Client: The target is a copper-binding protein from Terriglobia: MRSLVPSLLFLLVASGCQRNPLPQPVKEYRMSGEIVSMDAKSQTATVKHGKIDGWMEAMTMEYPVKDQQEFAKLKVGKKIQAKILVQGMDYWIAAASEDK

The starting antibody Fv is: VH: QVQLQQSDAELVKPGASVKISCKASGYTFTDYPIHWAKQKPEQGLEWIGYIFPDDGDTKYNEKFKGKATLTADKSSSTAYMQLNSLTSEDSAVYFCKRQFFPHWGQGTTLTVSS VL: DIQMTQSPASLSVSVGETVTITCRASENKYNNVAWYQQKQGKSPQLLVYAASILADGVPSRFSGSGSGTQYSLKINSLQSEDFGSYYCQHSSSKSLTFGGGTRLEIK

Co-folded model of the target and the binder:
């Protein structure tokens, strides 16, 4: 959106455009771990996992699972392989499959 | 791009109630809990509780049960905190924050004048 | 409920010094400990999450470490812009818990 101020009588094109920030790139990581608890209300899984190369050491951590169908496949006590997406300061399990 | 925009500062009398808002943008409001925290001048942060906007579920720090009431409006992507029976001890800056990566609101200053 | 005991409550130090701030969790649950810097009049700003991961844009002079019940934030070669308050935070699906804070002041 441009805004001109006619009272100044400048023929200069004044730029008053509001620019949206560019979206942050999405980074992808692989995680292996065991589901130790789940919370259906927040669609989260707590996973005791090994090192996530390029991102995180082995630990137990809560992860949102944005896709309901992916969340519904998870069960406490199961070992999983998962794809983690990180965008800016957001992270989540995007997909997971059960070992065995 | 995630933003939590809080309502303006409030000056209120003892015994009144106030409702502070926290408008979310840049993400799906119903995906994450909104937490609230209190900070008195020159003091630390106290957790008040959270609300999950999807179903309205809440949890409160025991210290704030009966003092604070948390609600959310899905249609406006806005979380609310009502504080009742205000005293000078309620004068503070109040913050909302999203769970999972700490996106914080800018804070709302509440002054309870006696 | 997990409690976080943060120490020291305050420090008076000079630019260029190395500072360590500690938090002890009352229970060994979840390693999602975060560290925040707060300037007067501002919202807390994330420095570290998951005990040891620097948030984007945070200078490498900051580092977090720890697991179980013991966690630390270290600031190497302290700069003038590092003065302010620091808080640890533990989170779980049940609650958030903040440490009592550390005020870092110029000597």
């Amino acid at each position: 959106m441009r805004s001109l101020v006619p009272s100044l009588l400048f023929l200069l094109v004044a730029s008053g455009c509001q620019r949206n920030p560019l979206p942050q790139p999405v980074k992808e990581y692989r995680m292996s771990g065991e589901i130790v608890s789940m919370d259906a209300k927040s669609q989260t899984a707590t996973v005791k996992h090994g090192k996530i190369d390029g991102w995180m050491e082995a630990m137990t951590m809560e992860y949102p699972v944005k896709d309901q169908q992916e969340f519904a496949k998870l069960k406490v006590g199961k070992k999983i392989q998962a794809k983690i997406l990180v965008q800016g300061m957001d992270y989540w399990i995007a997909a997971a499959s059960e070992d065995k | 791009q995630v933003q939590l925009q809080q309502s303006d500062a409030e000056l209120v009398k003892p015994g009144a109630s106030v409702k502070i808002s926290c408008k979310a943008s840049g993400y799906t409001f119903t995906d994450y809990p909104i937490h609230w925290a209190k900070q008195k001048p020159e003091q630390g942060l106290e957790w008040i509780g959270y609300i999950f906007p999807d179903d309205g579920d809440t949890k409160y720090n025991e210290k704030f049960k009966g003092k604070a009431t948390l609600t959310a409006d899905k249609s406006s992507s806005t979380a609310y905190m009502q504080l009742n029976s205000l005293t000078s001890e309620d004068s503070a800056v109040y913050f909302c924050k999203r769970q999972f990566f700490p996106h914080w609101g800018q804070g709302t200053t509440l002054t309870v004048s006696s | 409920d997990i409690q976080m005991t943060q120490s020291p409550a305050s420090l008076s130090v000079s630019v260029g010094e190395t500072v360590t701030i500690t938090c002890r969790a009352s229970e060994n649950k979840y390693n999602n400990v975060a560290w925040y810097q707060q300037k007067q009049g501002k919202s807390p700003q994330l420095l570290v999450y998951a005990a040891s991961i620097l948030a984007d844009g945070v200078p490498s002079r900051f580092s977090g470490s720890g697991s179980g019940t013991q966690y630390s934030l270290k600031i190497n070669s302290l700069q003038s812009e590092d003065f302010g308050s620091y808080y640890c935070q533990h989170s779980s699906s049940k609650s958030l818990t903040f440490g009592g804070g550390t005020r870092l002041e110029i000597k």

Consultant: All structures and outcomes here are a model's predictions, plausible but unconfirmed by measurement.

Client: Numbering each chain sequentially, what does light p.Asn31Thr do?

Consultant: It is predicted to weaken binding. Light Asn31 rests against target Met59 and hydrogen-bonds to the backbone of target Thr60. With threonine, no reliable pose emerges, perhaps because its short, branched side chain fits that strand poorly.

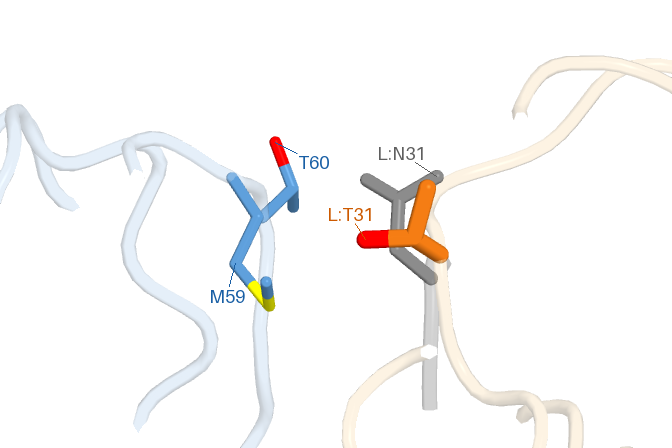
Light p.Asn31Thr is overlaid on the reference pose near target Met59 and Thr60, with the old side chain gray, the new orange and the target blue. The close-ups each come from a single predicted structure, whose polar contacts are dashed; the text counts only contacts that most of the models share.

Client: And heavy p.Arg98Ala/light p.Tyr30Arg?

Consultant: This design is expected to be a weaker binder. It removes heavy Arg98's salt bridge to target Asp90 and the light Tyr30 ring lying against target Thr46. Its placement is uncertain, and neither mutation can be blamed alone.

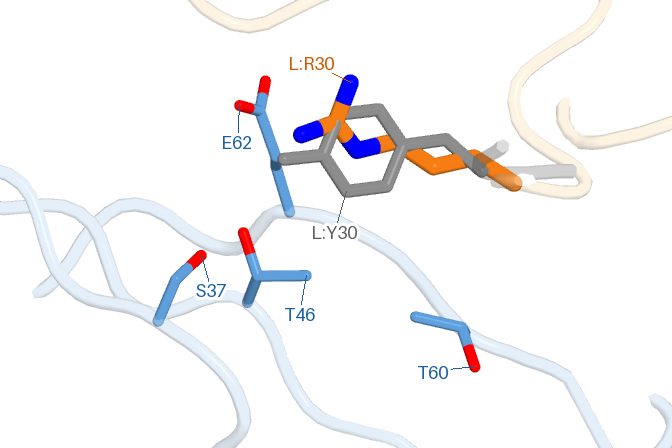
Light p.Tyr30Arg is overlaid on the reference pose near target Thr46, Thr60 and Glu62.

Client: What about heavy p.Tyr32Glu/p.Phe52Ile?

Consultant: The pair is predicted to weaken binding. Heavy Tyr32 meets target Pro64, while heavy Phe52 covers target Lys41 and Ser42. Without both rings, the antibody has no dependable pose.

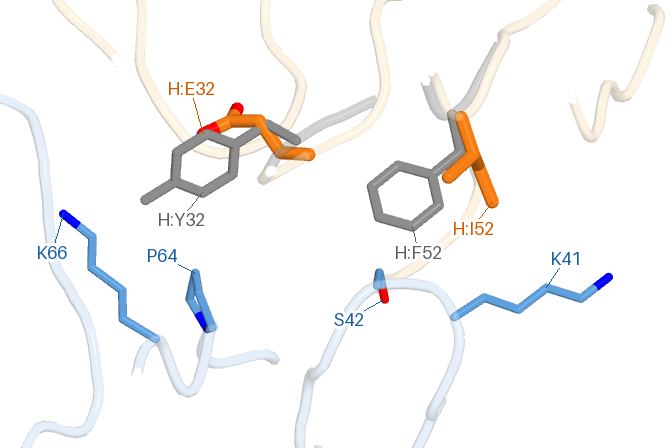
Heavy p.Tyr32Glu/p.Phe52Ile is overlaid on the reference pose near target Lys41, Ser42, Pro64 and Lys66.

Client: Heavy p.Phe52Trp?

Consultant: Predicted binding is about the same. Tryptophan covers target Lys41 and Ser42 as phenylalanine does, suggesting either ring serves. Light Ser93 adds a hydrogen bond to target Glu62, but the starting design remains the reference for comparison.

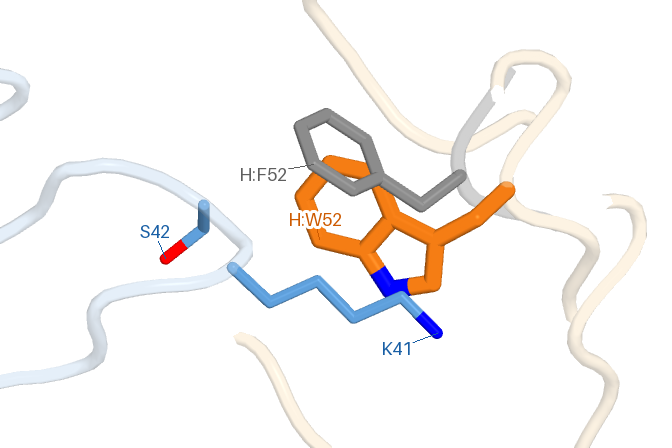
Heavy p.Phe52Trp is shown with target Lys41 and Ser42.

Client: How does light p.Ser92His fare?

Consultant: Binding is expected to change little. The serine only grazes target Glu62, and histidine finds no lasting partner. New contacts elsewhere, with target Thr60 and Met89, bring no clear benefit.

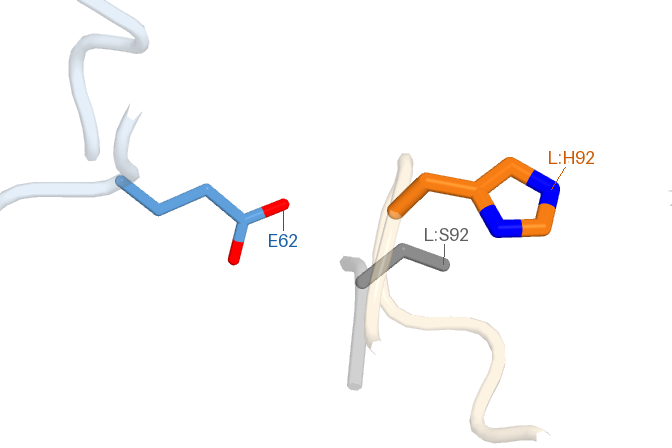
Light p.Ser92His is shown with target Glu62.

Client: And heavy p.Phe100Asn?

Consultant: It is expected to be a comparable binder. Phenylalanine lies across target Thr44, Glu62 and Pro64, whereas asparagine merely brushes Pro64 and Tyr91. The contacts do not explain this tolerance.

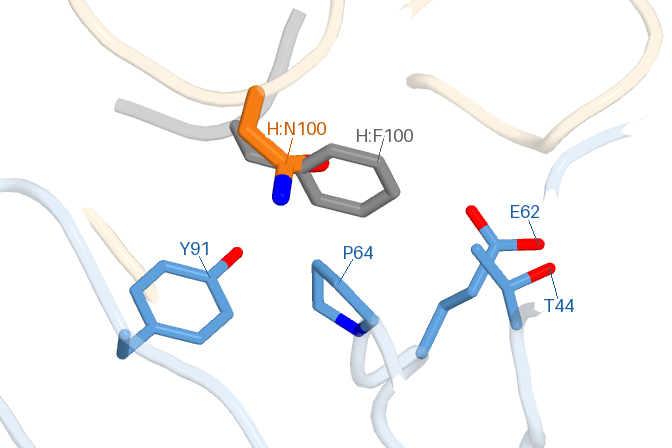
Heavy p.Phe100Asn is shown with target Thr44, Glu62, Pro64 and Tyr91.

Client: What does light p.Tyr49Trp do?

Consultant: It is predicted to strengthen binding, and this design becomes the reference. The framework tyrosine hydrogen-bonds to target Trp55; tryptophan instead packs against target Trp55 and Tyr91, so its broader ring probably suits this aromatic patch. Heavy Phe101 loses target Tyr91, while heavy Asp55 reaches target Lys41 and light Ser93 adds a hydrogen bond to target Glu62.

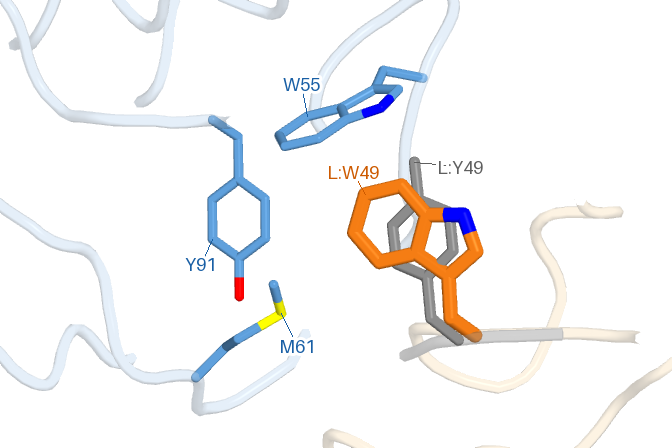
Light p.Tyr49Trp is shown with target Trp55, Met61 and Tyr91.

Client: Heavy p.Phe101Trp/light p.Ala50Arg?

Consultant: This is expected to be a much weaker binder. In the reference, heavy Phe101 touches target Met89, and light Ala50 sits against target Met56 and Met59. The design has no trustworthy pose. Extra bulk at either site, or charge among the methionines, could be responsible.

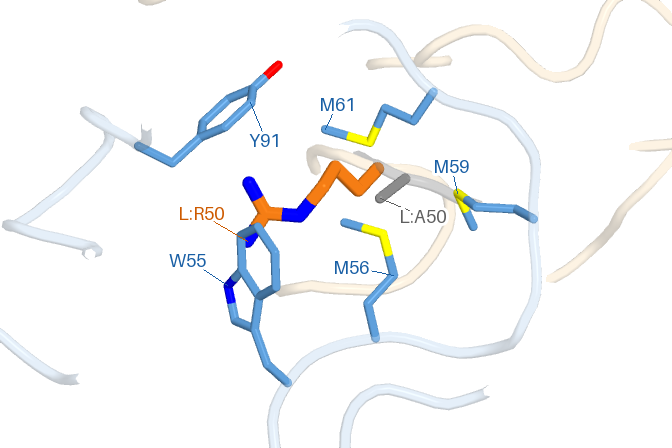
Light p.Ala50Arg is shown with target Trp55, Met56, Met59 and Met61.

Client: What about light p.Ser52Asn?

Consultant: The mutation is predicted to weaken binding. The serine has no stable partner, asparagine skims target Glu57, and light Trp49 gains target Met61. These contacts leave the decline unexplained.

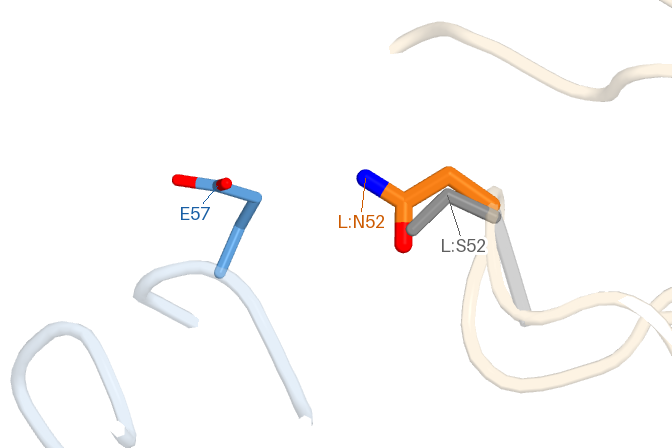
Light p.Ser52Asn is shown with target Glu57.

Client: And heavy p.Phe101Gly?

Consultant: A stronger binder is expected, making this the new reference. Packing against target Met89 nearly vanishes here, and heavy Asp55 leaves target Lys41, so contacts do not account for the gain. Glycine may relieve crowding in CDR-H3.

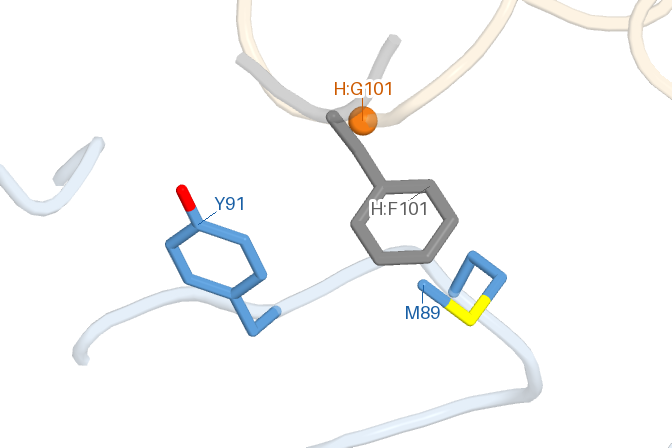
Heavy p.Phe101Gly is shown with target Met89 and Tyr91.

Client: How does heavy p.Arg98His fare?

Consultant: It is predicted to weaken binding. The salt bridge to target Asp90 disappears, along with heavy His103's hydrogen bond to that residue. Histidine, shorter and mostly neutral, seems unable to replace arginine's reach and charge.

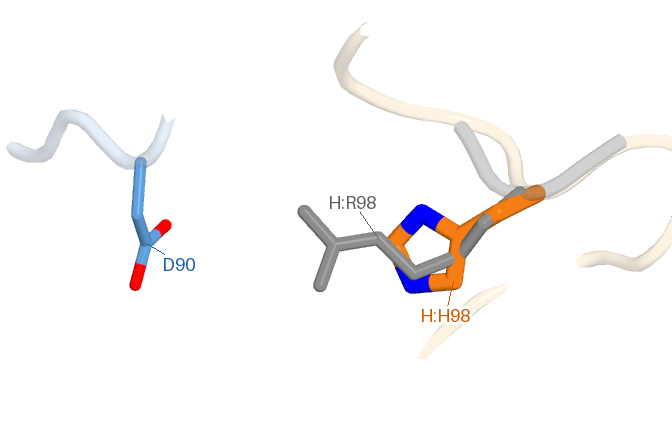
Heavy p.Arg98His is shown with target Asp90.

Client: Heavy p.Phe52Glu?

Consultant: That design is expected to be a weaker binder. The ring covering target Lys41 and Ser42 gives way to a negative charge near target Asp39, which probably repels it. Contacts with target Pro64 and Asp90 are lost too.

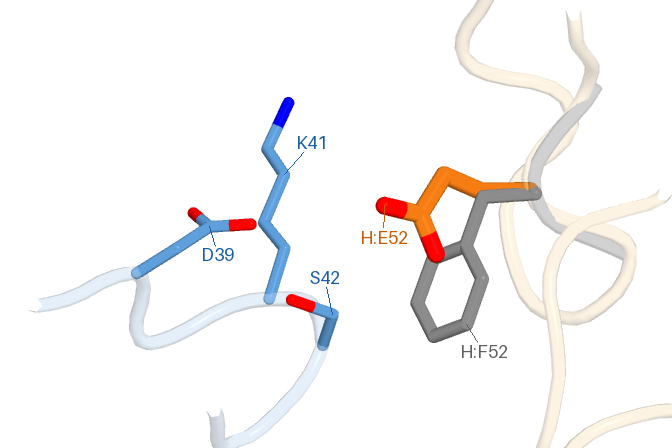
Heavy p.Phe52Glu is shown with target Asp39, Lys41 and Ser42.

Client: What does heavy p.Gln99Pro do?

Consultant: It is predicted to strengthen binding and joins the reference. Glutamine hardly reaches target Glu62 and proline has no steady contact, so it may act by stiffening CDR-H3. Elsewhere, target Lys41 gains a salt bridge from heavy Asp54 and packing from light Lys94, while light Ser93 hydrogen-bonds to target Ser42.

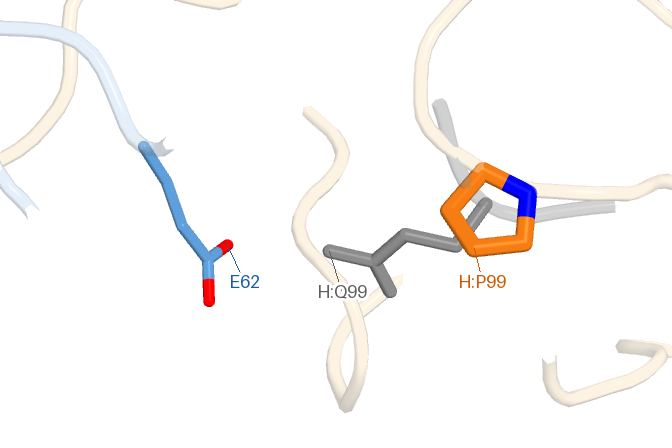
Heavy p.Gln99Pro is shown with target Glu62.

Client: And heavy p.Asp54Gln?

Consultant: A weaker binder is expected. Neutral glutamine cannot keep the salt bridge to target Lys41. Heavy Asp57 forms one instead, apparently without compensating, as both it and light Lys94 stop packing against that lysine.

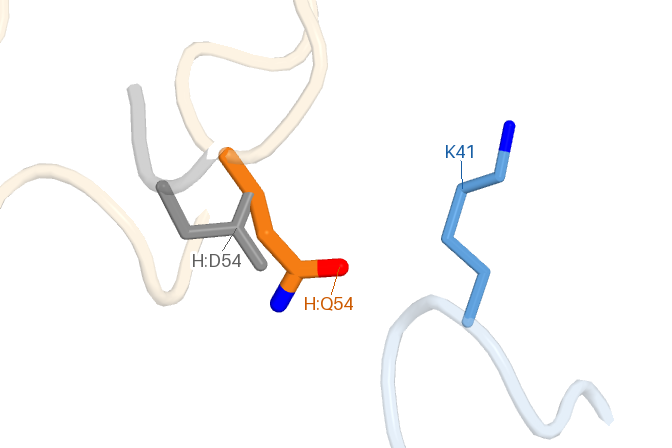
Heavy p.Asp54Gln is shown with target Lys41.

Client: What about heavy p.Phe52Arg/light p.Trp49Tyr?

Consultant: Together they are predicted to weaken binding. Heavy Arg52 keeps target Lys41 but loses Ser42, and light Tyr49 trades packing against target Trp55 for a hydrogen bond. The pose shifts and heavy Asp54's salt bridge breaks. Either mutation could contribute.

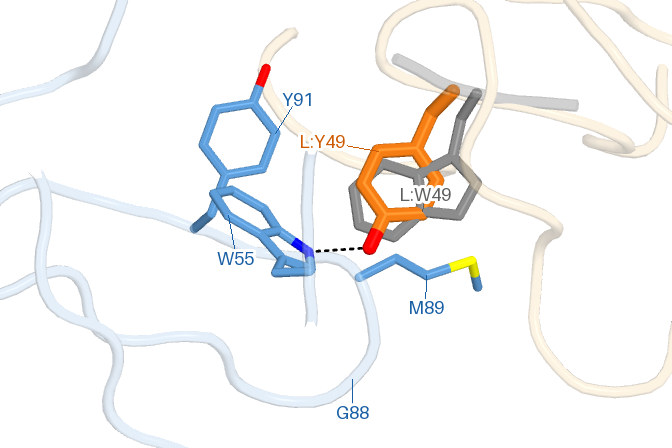
Light p.Trp49Tyr is shown with target Trp55, Met89 and Tyr91.

Client: Light p.Ser52Asn/p.Ile53Met?

Consultant: This is expected to be a stronger binder, and both mutations enter the reference. Light Asn52 just reaches target Met59, and light Met53 keeps isoleucine's contacts with target Trp55 and Met56. Light Trp49 gains target Met56 and Met61, though light Asn32 loses the latter. Flexible methionine may help the patch settle, since p.Ser52Asn alone is unfavorable in an earlier reference, but no design isolates it.

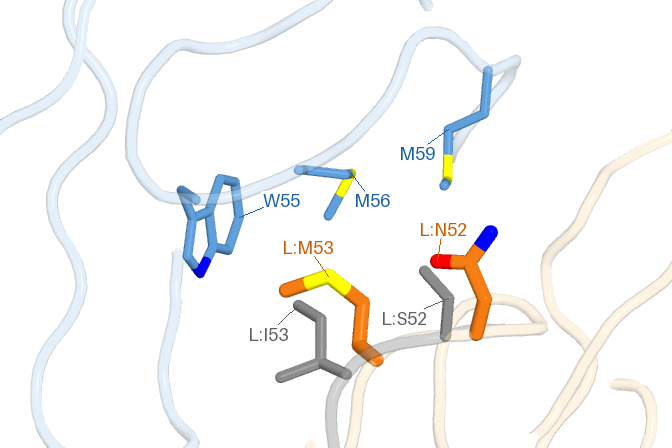
Light p.Ser52Asn/p.Ile53Met is shown with target Trp55, Met56 and Met59.

Client: How does light p.Ser93Thr fare?

Consultant: It is predicted to weaken binding. Threonine retains the hydrogen bonds to target Glu62, but the one to target Ser42 becomes simple packing, and light Trp49 loses target Met61. The added methyl may misalign the hydroxyl.

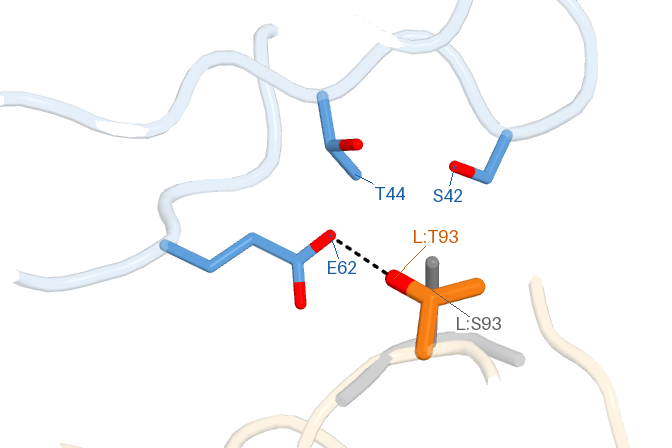
Light p.Ser93Thr is shown with target Ser42, Thr44 and Glu62.

Client: And heavy p.Tyr32Gly?

Consultant: A far weaker binder is expected. The tyrosine now only brushes target Lys66, and glycine holds no contact. Yet heavy Phe100 loses target Thr44 and Tyr91, and light Ala50 loses target Met59, suggesting the ring supports the surrounding loops.

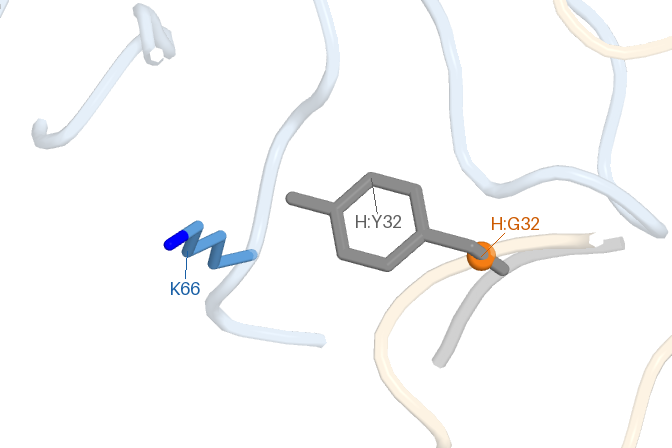
Heavy p.Tyr32Gly is shown with target Lys66.

Client: Which design is best overall?

Consultant: The one carrying heavy p.Gln99Pro/p.Phe101Gly and light p.Tyr49Trp/p.Ser52Asn/p.Ile53Met. It is expected to be a much stronger binder than the start, with moderate confidence in its modelled interface. Its sequence is: VH: QVQLQQSDAELVKPGASVKISCKASGYTFTDYPIHWAKQKPEQGLEWIGYIFPDDGDTKYNEKFKGKATLTADKSSSTAYMQLNSLTSEDSAVYFCKRPFGPHWGQGTTLTVSS VL: DIQMTQSPASLSVSVGETVTITCRASENKYNNVAWYQQKQGKSPQLLVWAANMLADGVPSRFSGSGSGTQYSLKINSLQSEDFGSYYCQHSSSKSLTFGGGTRLEIK

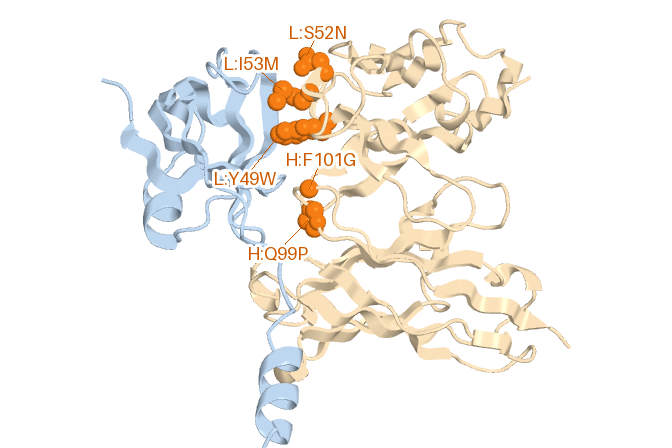
The final complex is shown with the target pale blue, the binder pale orange and the mutated side chains as orange spheres.

Client: What does this target want from a binder?

Consultant: The predictions favor hydrophobic cover for target Trp55, Tyr91 and the nearby methionines, supplied by light Trp49, Ala50 and Met53. They favor complementary charges, with heavy Arg98 facing target Asp90 and heavy Asp54 facing target Lys41, beside an aromatic ring at heavy 52. Light Asn31 and Ser93 provide hydrogen bonds to target Thr60, Ser42 and Glu62. Heavy Tyr32, Pro99 and Gly101 seem to matter through loop shape, while heavy 100 tolerates asparagine despite phenylalanine's broad contacts.

The predictions argue against an acid at heavy 52 near target Asp39, removing the charge at heavy 54 or 98, threonine at light 31 or 93, and stripping the ring from heavy 32. More tentatively, they disfavor extra bulk or charge at heavy 101 and light 50.